Student: The site on this target, a 2Fe-2S ferredoxin-type domain-containing protein, features a glutamate set in a cysteine-rich loop. I have its sequence and that of an 80-residue minibinder.

Target: MYSFYTFRVEVTFVRANGERVKAKGKIGDSLLDVIVNNNIDFEGFGACEGTLTCSTCHLIFAKPDYDRLPEKPSDEELDMLDLAYELTDTSRLGCQITLSKDLQGLEVRVPATINDARS

Starting binder: GLSRRERILRRLALAKRDFRQMMYLRAEKFAAFVRRRLARGRRVGEREYRRARRRFLRFVSRTTRRFRAFLRRKYRELLQ

Predicted complex (target, then binder):
């Protein structure tokens, strides 16, 4: 019984250009933490560092992956998320999604507009 | 790349821009709600208006409080 296998969860971030970036995080990390801790360069992503004062950690899920998320967004997340560029029915703020072992292999798309903020 | 100071300043600039945009967009949504009711020659129901106003003011208050705390933290980091 090896508990270390359950502490690390792999997530795939898909850029607007189709590039796939695999990253691992610990149970309890937010998806924003995963991006920061793995030094993934999504310029402008998570500018408010998870304080719900921006929508720059906007992530888009395919429906099956969206349905895997254990918690519904809070009213505060929904209010901020509603202001995000290119909002979809399967959008969330990544700083509000916490990894669990049930999210192993989660795939999420990064909106194009965040990648363009720094060109 | 960027030095520590430059990274903090960049994050501050992005966060300030995004905060202003979020506050503007949220205020526009509330204003549009009110305008739609008035343009139809109908009064917004008192209960609906109070709920919408309360939600808007709560957003402004909570978001501003969080943003001020974020700014204080980043400025402290600049002074280190």
């Amino acid at each position: 019984m090896y508990s270390f296998y359950t502490f690390r969860v792999e997530v795939t971030f898909v850029r607007a250009n189709g590039e796939r970036v695999k990253a691992k995080g610990k149970i309890g990390d937010s998806l924003l933490d995963v991006i920061v801790n793995n030094n993934i360069d999504f310029e402008g992503f998570g500018a408010c560092e998870g304080t719900l004062t921006c929508s720059t950690c906007h992530l888009i899920f395919a429906k099956p992956d969206y349905d895997r998320l254990p918690e519904k967004p809070s009213d505060e997340e929904l209010d901020m998320l509603d202001l995000a560029y290119e909002l979809t029915d399967t959008s969330r703020l990544g700083c509000q999604i916490t990894l669990s072992k049930d999210l192993q292999g989660l795939e999420v798309r990064v909106p194009a507009t965040i990648n363009d903020a720094r060109s | 790349g960027l030095s520590r100071r430059e990274r903090i300043l960049r994050r501050l600039a992005l966060a300030k821009r995004d905060f202003r945009q979020m506050m503007y967009l949220r205020a526009e949504k509330f204003a549009a709600f009110v305008r739609r009711r008035l343009a139809r020659g109908r009064r917004v129901g008192e209960r609906e208006y109070r709920r919408a106003r309360r939600r808007f003011l709560r957003f402004v208050s909570r978001t501003t409080r969080r943003f001020r705390a974020f700014l204080r933290r980043k400025y402290r980091e600049l002074l280190q």

How do they fit together?

Tutor: That glutamate is the target's Glu49, in a loop running through Phe45 to Thr56. Beside it, a helical patch of the target offers acidic Glu76, Asp79 and Asp82 and hydrophobic Met80 and Leu83. The binder lays two helices across both regions. All structures and binding outcomes here are computational estimates, and none has been measured. Every substitution is in the binder, and each mutant is built on and compared with the best design so far, the template.

Student: What happens with F59S?

Tutor: Predicted affinity falls sharply. Phe59, on the binder's second helix, rests against target Asp79, Met80 and Leu83. With serine, the complex cannot be modelled reliably. A small polar side chain presumably leaves uncovered the hydrophobic surface that the ring buried.

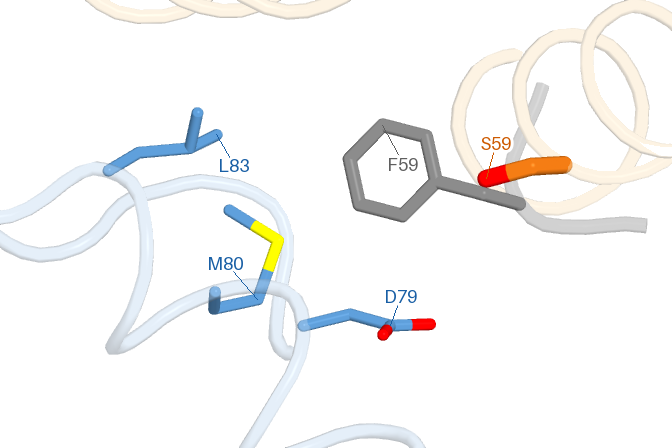
F59S beside target Asp79, Met80 and Leu83, with the old side chain gray, the new one orange and target residues blue. Dashes in these pictures mark polar contacts in a single prediction; some don't hold up in repeat predictions, and the text doesn't count them.

Student: And F67Q, further along that helix?

Tutor: It is expected to reduce affinity. Phe67 lies against Thr53 in the target's loop, while the glutamine mutant has no dependable placement. A flexible amide is probably a poor replacement for a flat, nonpolar face against threonine.

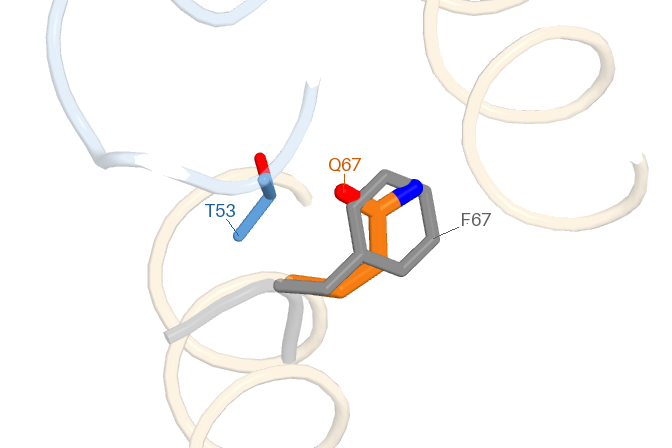
F67Q with target Thr53.

Student: What does R43A do?

Tutor: This mutant is predicted to bind more tightly and becomes the template. Position 43 is in the loop between the binder's helices, where neither arginine nor alanine keeps any contact with the target. Binder Lys74 gains packing against target Glu49, but the contacts do not explain how so distant a change helps.

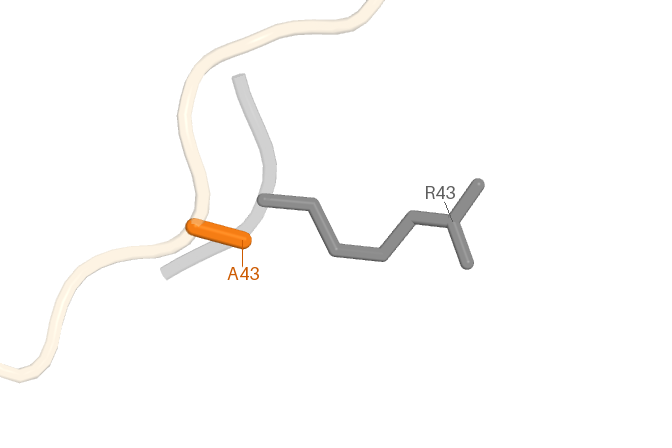
R43A, with no target residue near enough to draw.

Student: How does M22I compare?

Tutor: Predicted affinity is about the same, so methionine stays. In the template, Met22 on the first helix touches target Cys54, Met80 and Leu83, spanning the loop and the helical patch. Isoleucine keeps all three and adds Thr53. Either hydrophobic side chain seems to serve, and the extra contact brings no evident benefit.

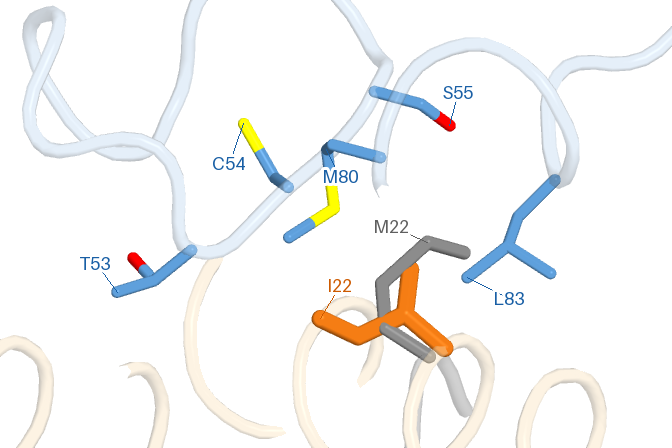
M22I among target Thr53, Cys54, Ser55, Met80 and Leu83.

Student: What about R11Y together with R58Q?

Tutor: The pair is expected to reduce affinity greatly, and leaves the binder's position uncertain. Arg11, on the first helix, forms a salt bridge with target Glu49, packs against it and Ala47, and hydrogen-bonds to the backbone of Gly46. Tyrosine lacks the charge for that bridge. Arg58, on the second helix, has no lasting target contact, so losing Arg11 is the likelier cause, though the two changes are not separated.

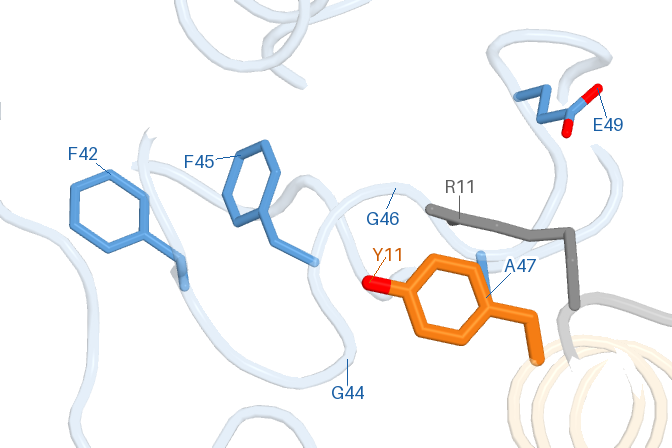
R11Y near target Phe42, Gly44, Phe45, Gly46, Ala47 and Glu49.

Student: Suppose R73Y is combined with K74N.

Tutor: That mutant is predicted to bind far more weakly. Arg73 and Lys74, near the end of the second helix, both form salt bridges to target Glu49, and the lysine also packs against it. Both replacements are neutral, and no convincing complex emerges. Stripping positive charge from around the glutamate is a plausible reason, but each residue's share is unknown.

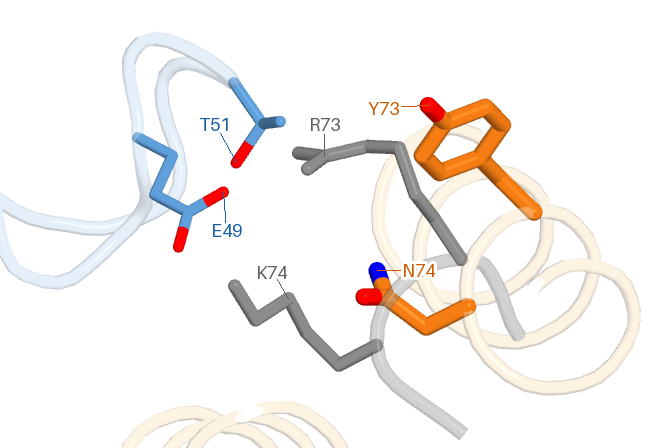
R73Y and K74N beside target Glu49 and Thr51.

Student: How do R17L and F67Y fare together?

Tutor: Predicted affinity drops steeply. On the first helix, Arg17 only grazes target Asn115, whereas leucine settles against target Arg118. Tyr67 keeps just a marginal contact with target Thr53, where phenylalanine packed properly, and binder Lys74 loses its packing on Glu49. The loosened hold on the loop may outweigh the new contact, although this pair alone cannot assign the blame.

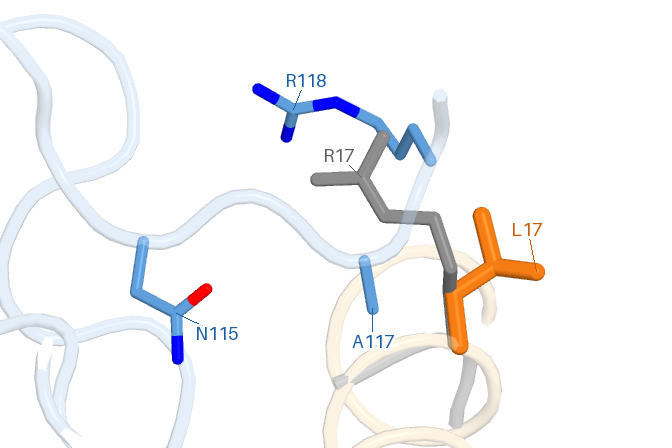
R17L with target Asn115, Ala117 and Arg118.

Student: What is the result of L14A?

Tutor: A large fall in predicted affinity. Leu14, on the first helix, merely brushes target Ala47, yet the alanine mutant cannot be placed with confidence. So faint a contact does not account for the loss. The leucine might support neighbouring interface side chains or the binder's fold.

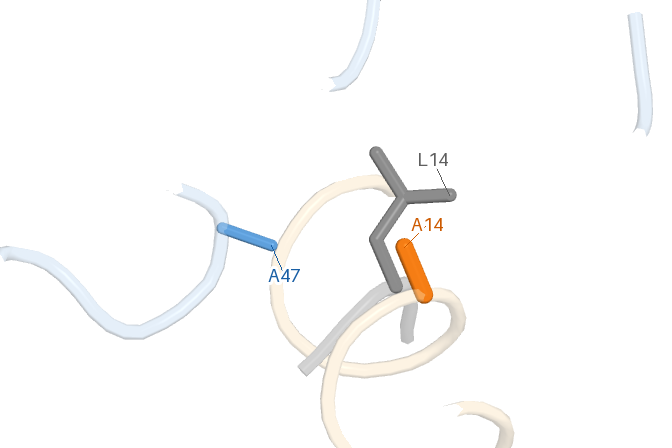
L14A next to target Ala47.

Student: Back at position 22, what does M22N give?

Tutor: It is predicted to bind more weakly. Asparagine still meets target Met80 and Leu83 but no longer reaches Cys54, and binder Arg66 loses its hydrogen bonds to the backbone of target Thr51 and Leu52. Since isoleucine is tolerated, the position appears to prefer a hydrophobic side chain to a short polar one.

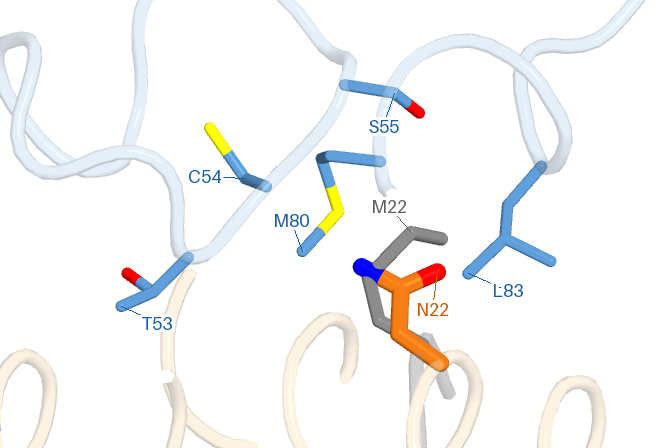
M22N among target Thr53, Cys54, Ser55, Met80 and Leu83.

Student: And T63S with K74R?

Tutor: Together they are expected to reduce affinity severely, with no trustworthy arrangement of the two proteins. Thr63, on the second helix, packs against target Thr53, and serine lacks its methyl group. Arginine keeps the charge of Lys74 but presents a broader tip that may fit differently against target Glu49. Both changes are chemically conservative, and either or both could be responsible.

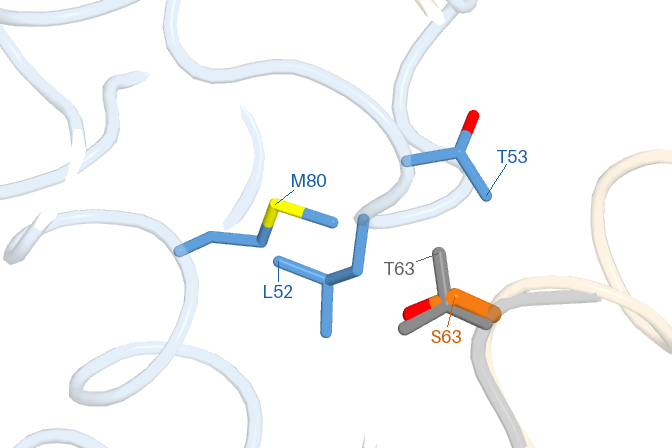
T63S near target Leu52, Thr53 and Met80.

Student: What does F67Y do alone?

Tutor: Predicted affinity again falls a long way. Phenylalanine's packing on target Thr53 gives way to an unresolved binding mode, so this substitution suffices for a large loss without R17L. Tyrosine adds only a hydroxyl, which may be crowded or lack a partner. With the glutamine result, this suggests that position 67 needs a nonpolar side chain of the right size.

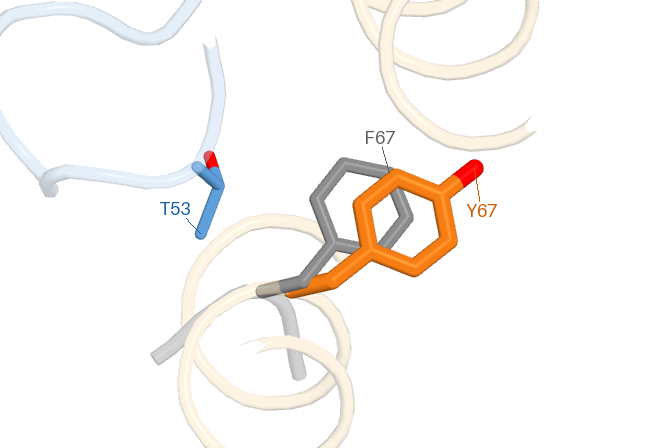
F67Y with target Thr53.

Student: What about reversing a charge with R66E?

Tutor: The mutant is predicted to bind much more weakly. In the template, Arg66 on the second helix lies against target Leu52 and donates hydrogen bonds to the backbone of Thr51 and Leu52. Glutamate cannot donate those bonds and would bring negative charge near target Glu76. That is an inference, since the mutant's own placement is too uncertain to read.

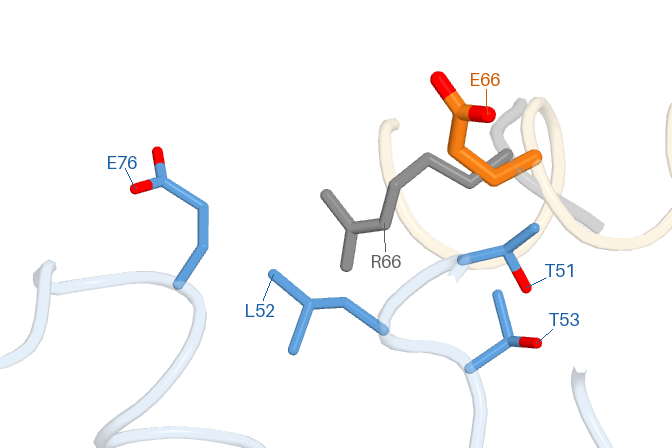
R66E near target Thr51, Leu52, Thr53 and Glu76.

Student: How does R17E with D18S turn out?

Tutor: Predicted affinity rises, and both substitutions enter the template. Glu17 gives up arginine's faint contact with target Asn115. Ser18, next to it on the first helix, skims target Ala47, Thr53, Cys54 and Thr56 just as aspartate did. Removing a carboxylate from beside the loop might make it less costly to bury, but the contacts show no clear cause, and neither change can be credited alone.

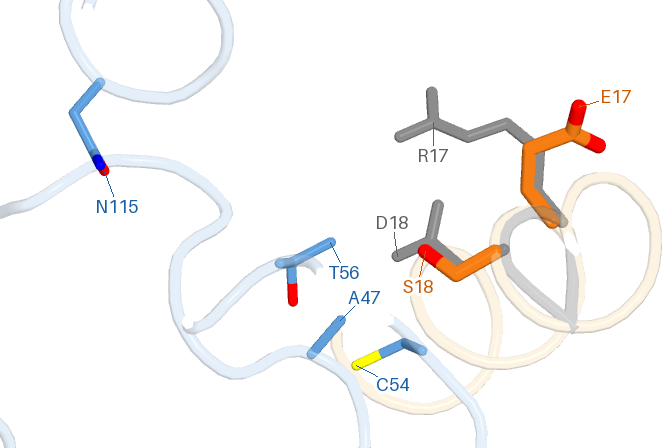
D18S and R17E with target Ala47, Cys54, Thr56 and Asn115.

Student: And if that serine changes again, with S18Q?

Tutor: This is expected to enhance affinity, so glutamine is carried forward. Where serine only skimmed the loop, Gln18 packs against target Cys54 and Thr56. Binder Arg11 also gains a hydrogen bond to the backbone of target Ala47, though Lys74 loses its packing on Glu49. The longer neutral side chain seems to fill a gap that serine left open.

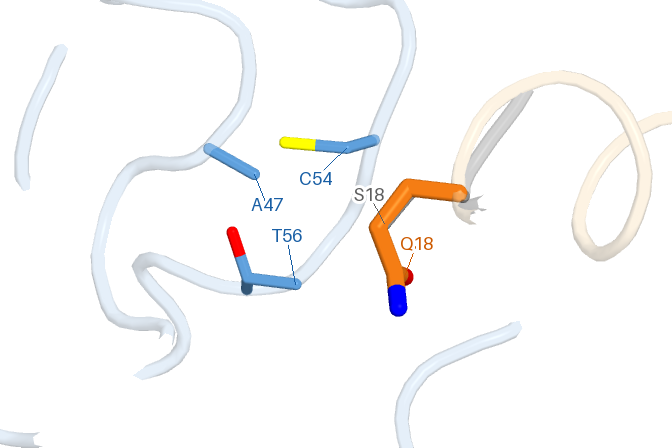
S18Q beside target Ala47, Cys54 and Thr56.

Student: What is the outcome for F59R?

Tutor: It is predicted to bind far more weakly. Arg59 keeps contact with target Asp79 and forms a salt bridge to it, as does binder Arg26, but phenylalanine's packing on Met80 and Leu83 is gone. At the target's loop, binder Arg11 lets go of Ala47 and Gln18 of Cys54. As with serine here, the likely problem is lost hydrophobic cover, which new salt bridges do not repay.

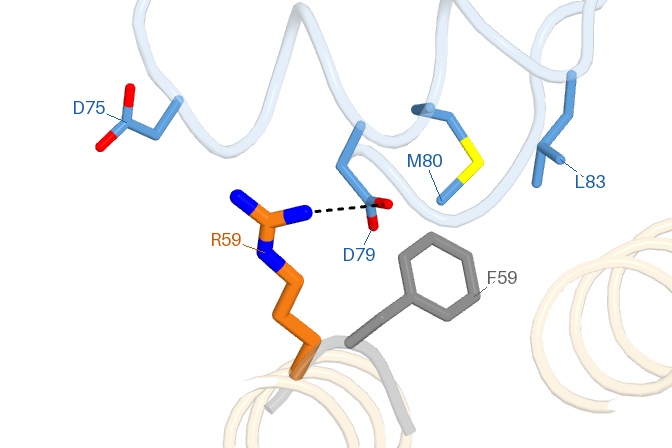
F59R with target Asp75, Asp79, Met80 and Leu83.

Student: How does M22I behave on the present template?

Tutor: Once more, predicted affinity is essentially unchanged, and methionine remains. This time isoleucine packs only on target Met80, without methionine's contacts to Cys54 and Leu83. It has now given a similar outcome with both a wider and a narrower reach, so hydrophobic character may matter more here than the exact partners.

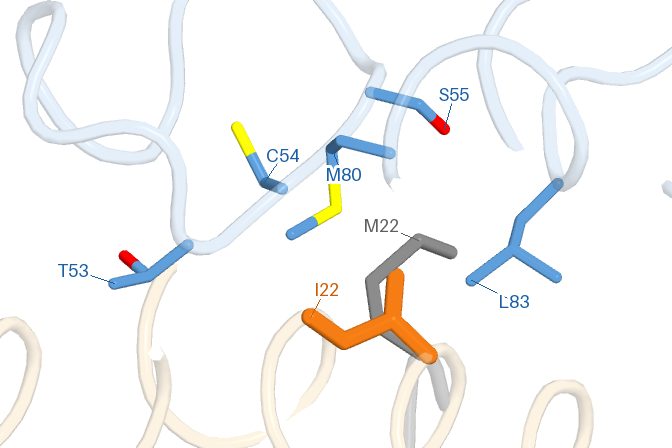
M22I in the updated template, near target Thr53, Cys54, Ser55, Met80 and Leu83.

Student: And its neighbour, with M23L?

Tutor: It is expected to leave affinity much as it is, and is not adopted. Neither methionine nor leucine at this first-helix position holds a contact with the target, so exchanging one hydrophobic residue for another probably disturbs little.

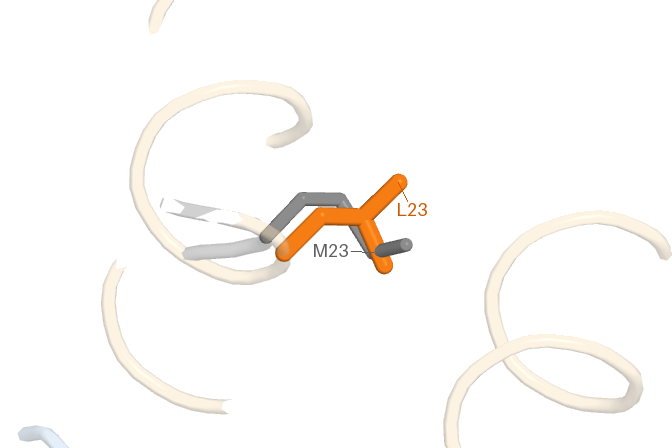
M23L, with no target residue within drawing range.

Student: What happens with R11F and K29N?

Tutor: Predicted affinity falls heavily, and the complex has no reliable model. In the template, Arg11 hydrogen-bonds to the backbone of target Gly46 and Ala47 and pairs with Glu49, none of which phenylalanine can do. Lys29, later in the first helix, leans on target Leu83, which the shorter asparagine may not reach. Both mutants with an aromatic residue at position 11 fare badly, pointing to the arginine, but each carries a second substitution.

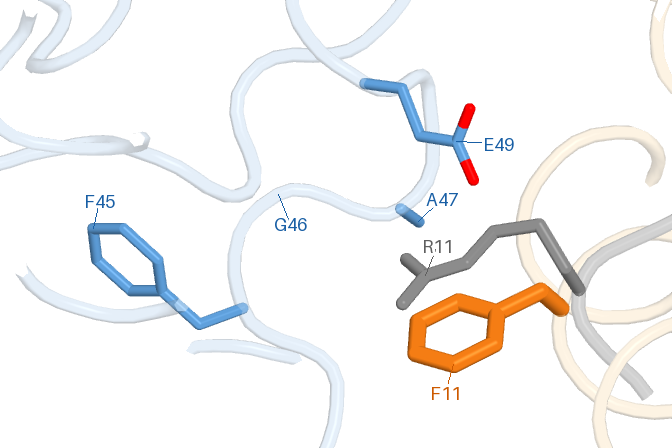
R11F near target Phe45, Gly46, Ala47 and Glu49.

Student: Which design is best overall, then?

Tutor: The one carrying R43A, R17E and D18Q, the last reached by way of serine. It is predicted to bind far more tightly than the starting binder, and its interface is modelled with confidence.

Final binder: GLSRRERILRRLALAKEQFRQMMYLRAEKFAAFVRRRLARGRAVGEREYRRARRRFLRFVSRTTRRFRAFLRRKYRELLQ

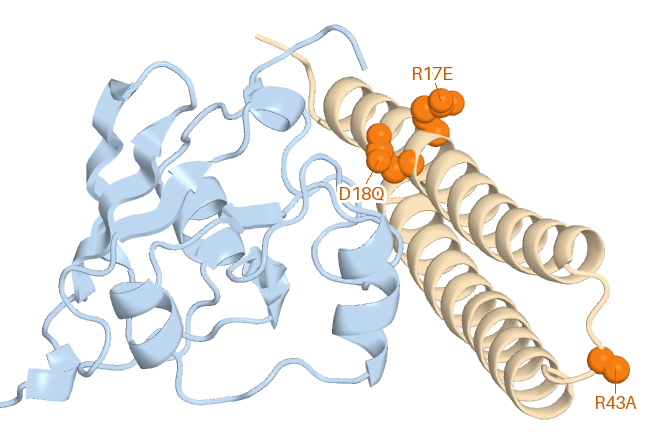
The final complex, with the target pale blue, the binder pale orange and the side chains that differ from the start as orange spheres.

Student: So what does this target want from a binder?

Tutor: The predictions favor positive charge around target Glu49, supplied by binder Arg11, Arg73 and Lys74, with Arg11 also bonding to the loop's backbone. The evidence for these comes from paired substitutions, so their individual importance is less certain. The rest of the loop is best met by phenylalanine at binder position 67 against Thr53, arginine at 66 against Leu52, and a longer neutral side chain such as glutamine at 18 against Cys54 and Thr56. Binder Thr63 and Phe70 also pack on this loop, though neither is changed on its own.

On the target's helical patch, the predictions favor hydrophobic cover for Met80 and Leu83, with phenylalanine at binder position 59 and methionine or isoleucine at 22. Around them, binder Arg62, Arg55 and Arg26 pair with target Glu76, Asp79 and Asp82 respectively, although no mutant tests those arginines.

The changes to avoid, by the same predictions, are polar or charged replacements at binder position 59, asparagine at 22, glutamine or even tyrosine at 67, an acid at 66, shrinking Leu14 to alanine, and removing the positive charges around target Glu49.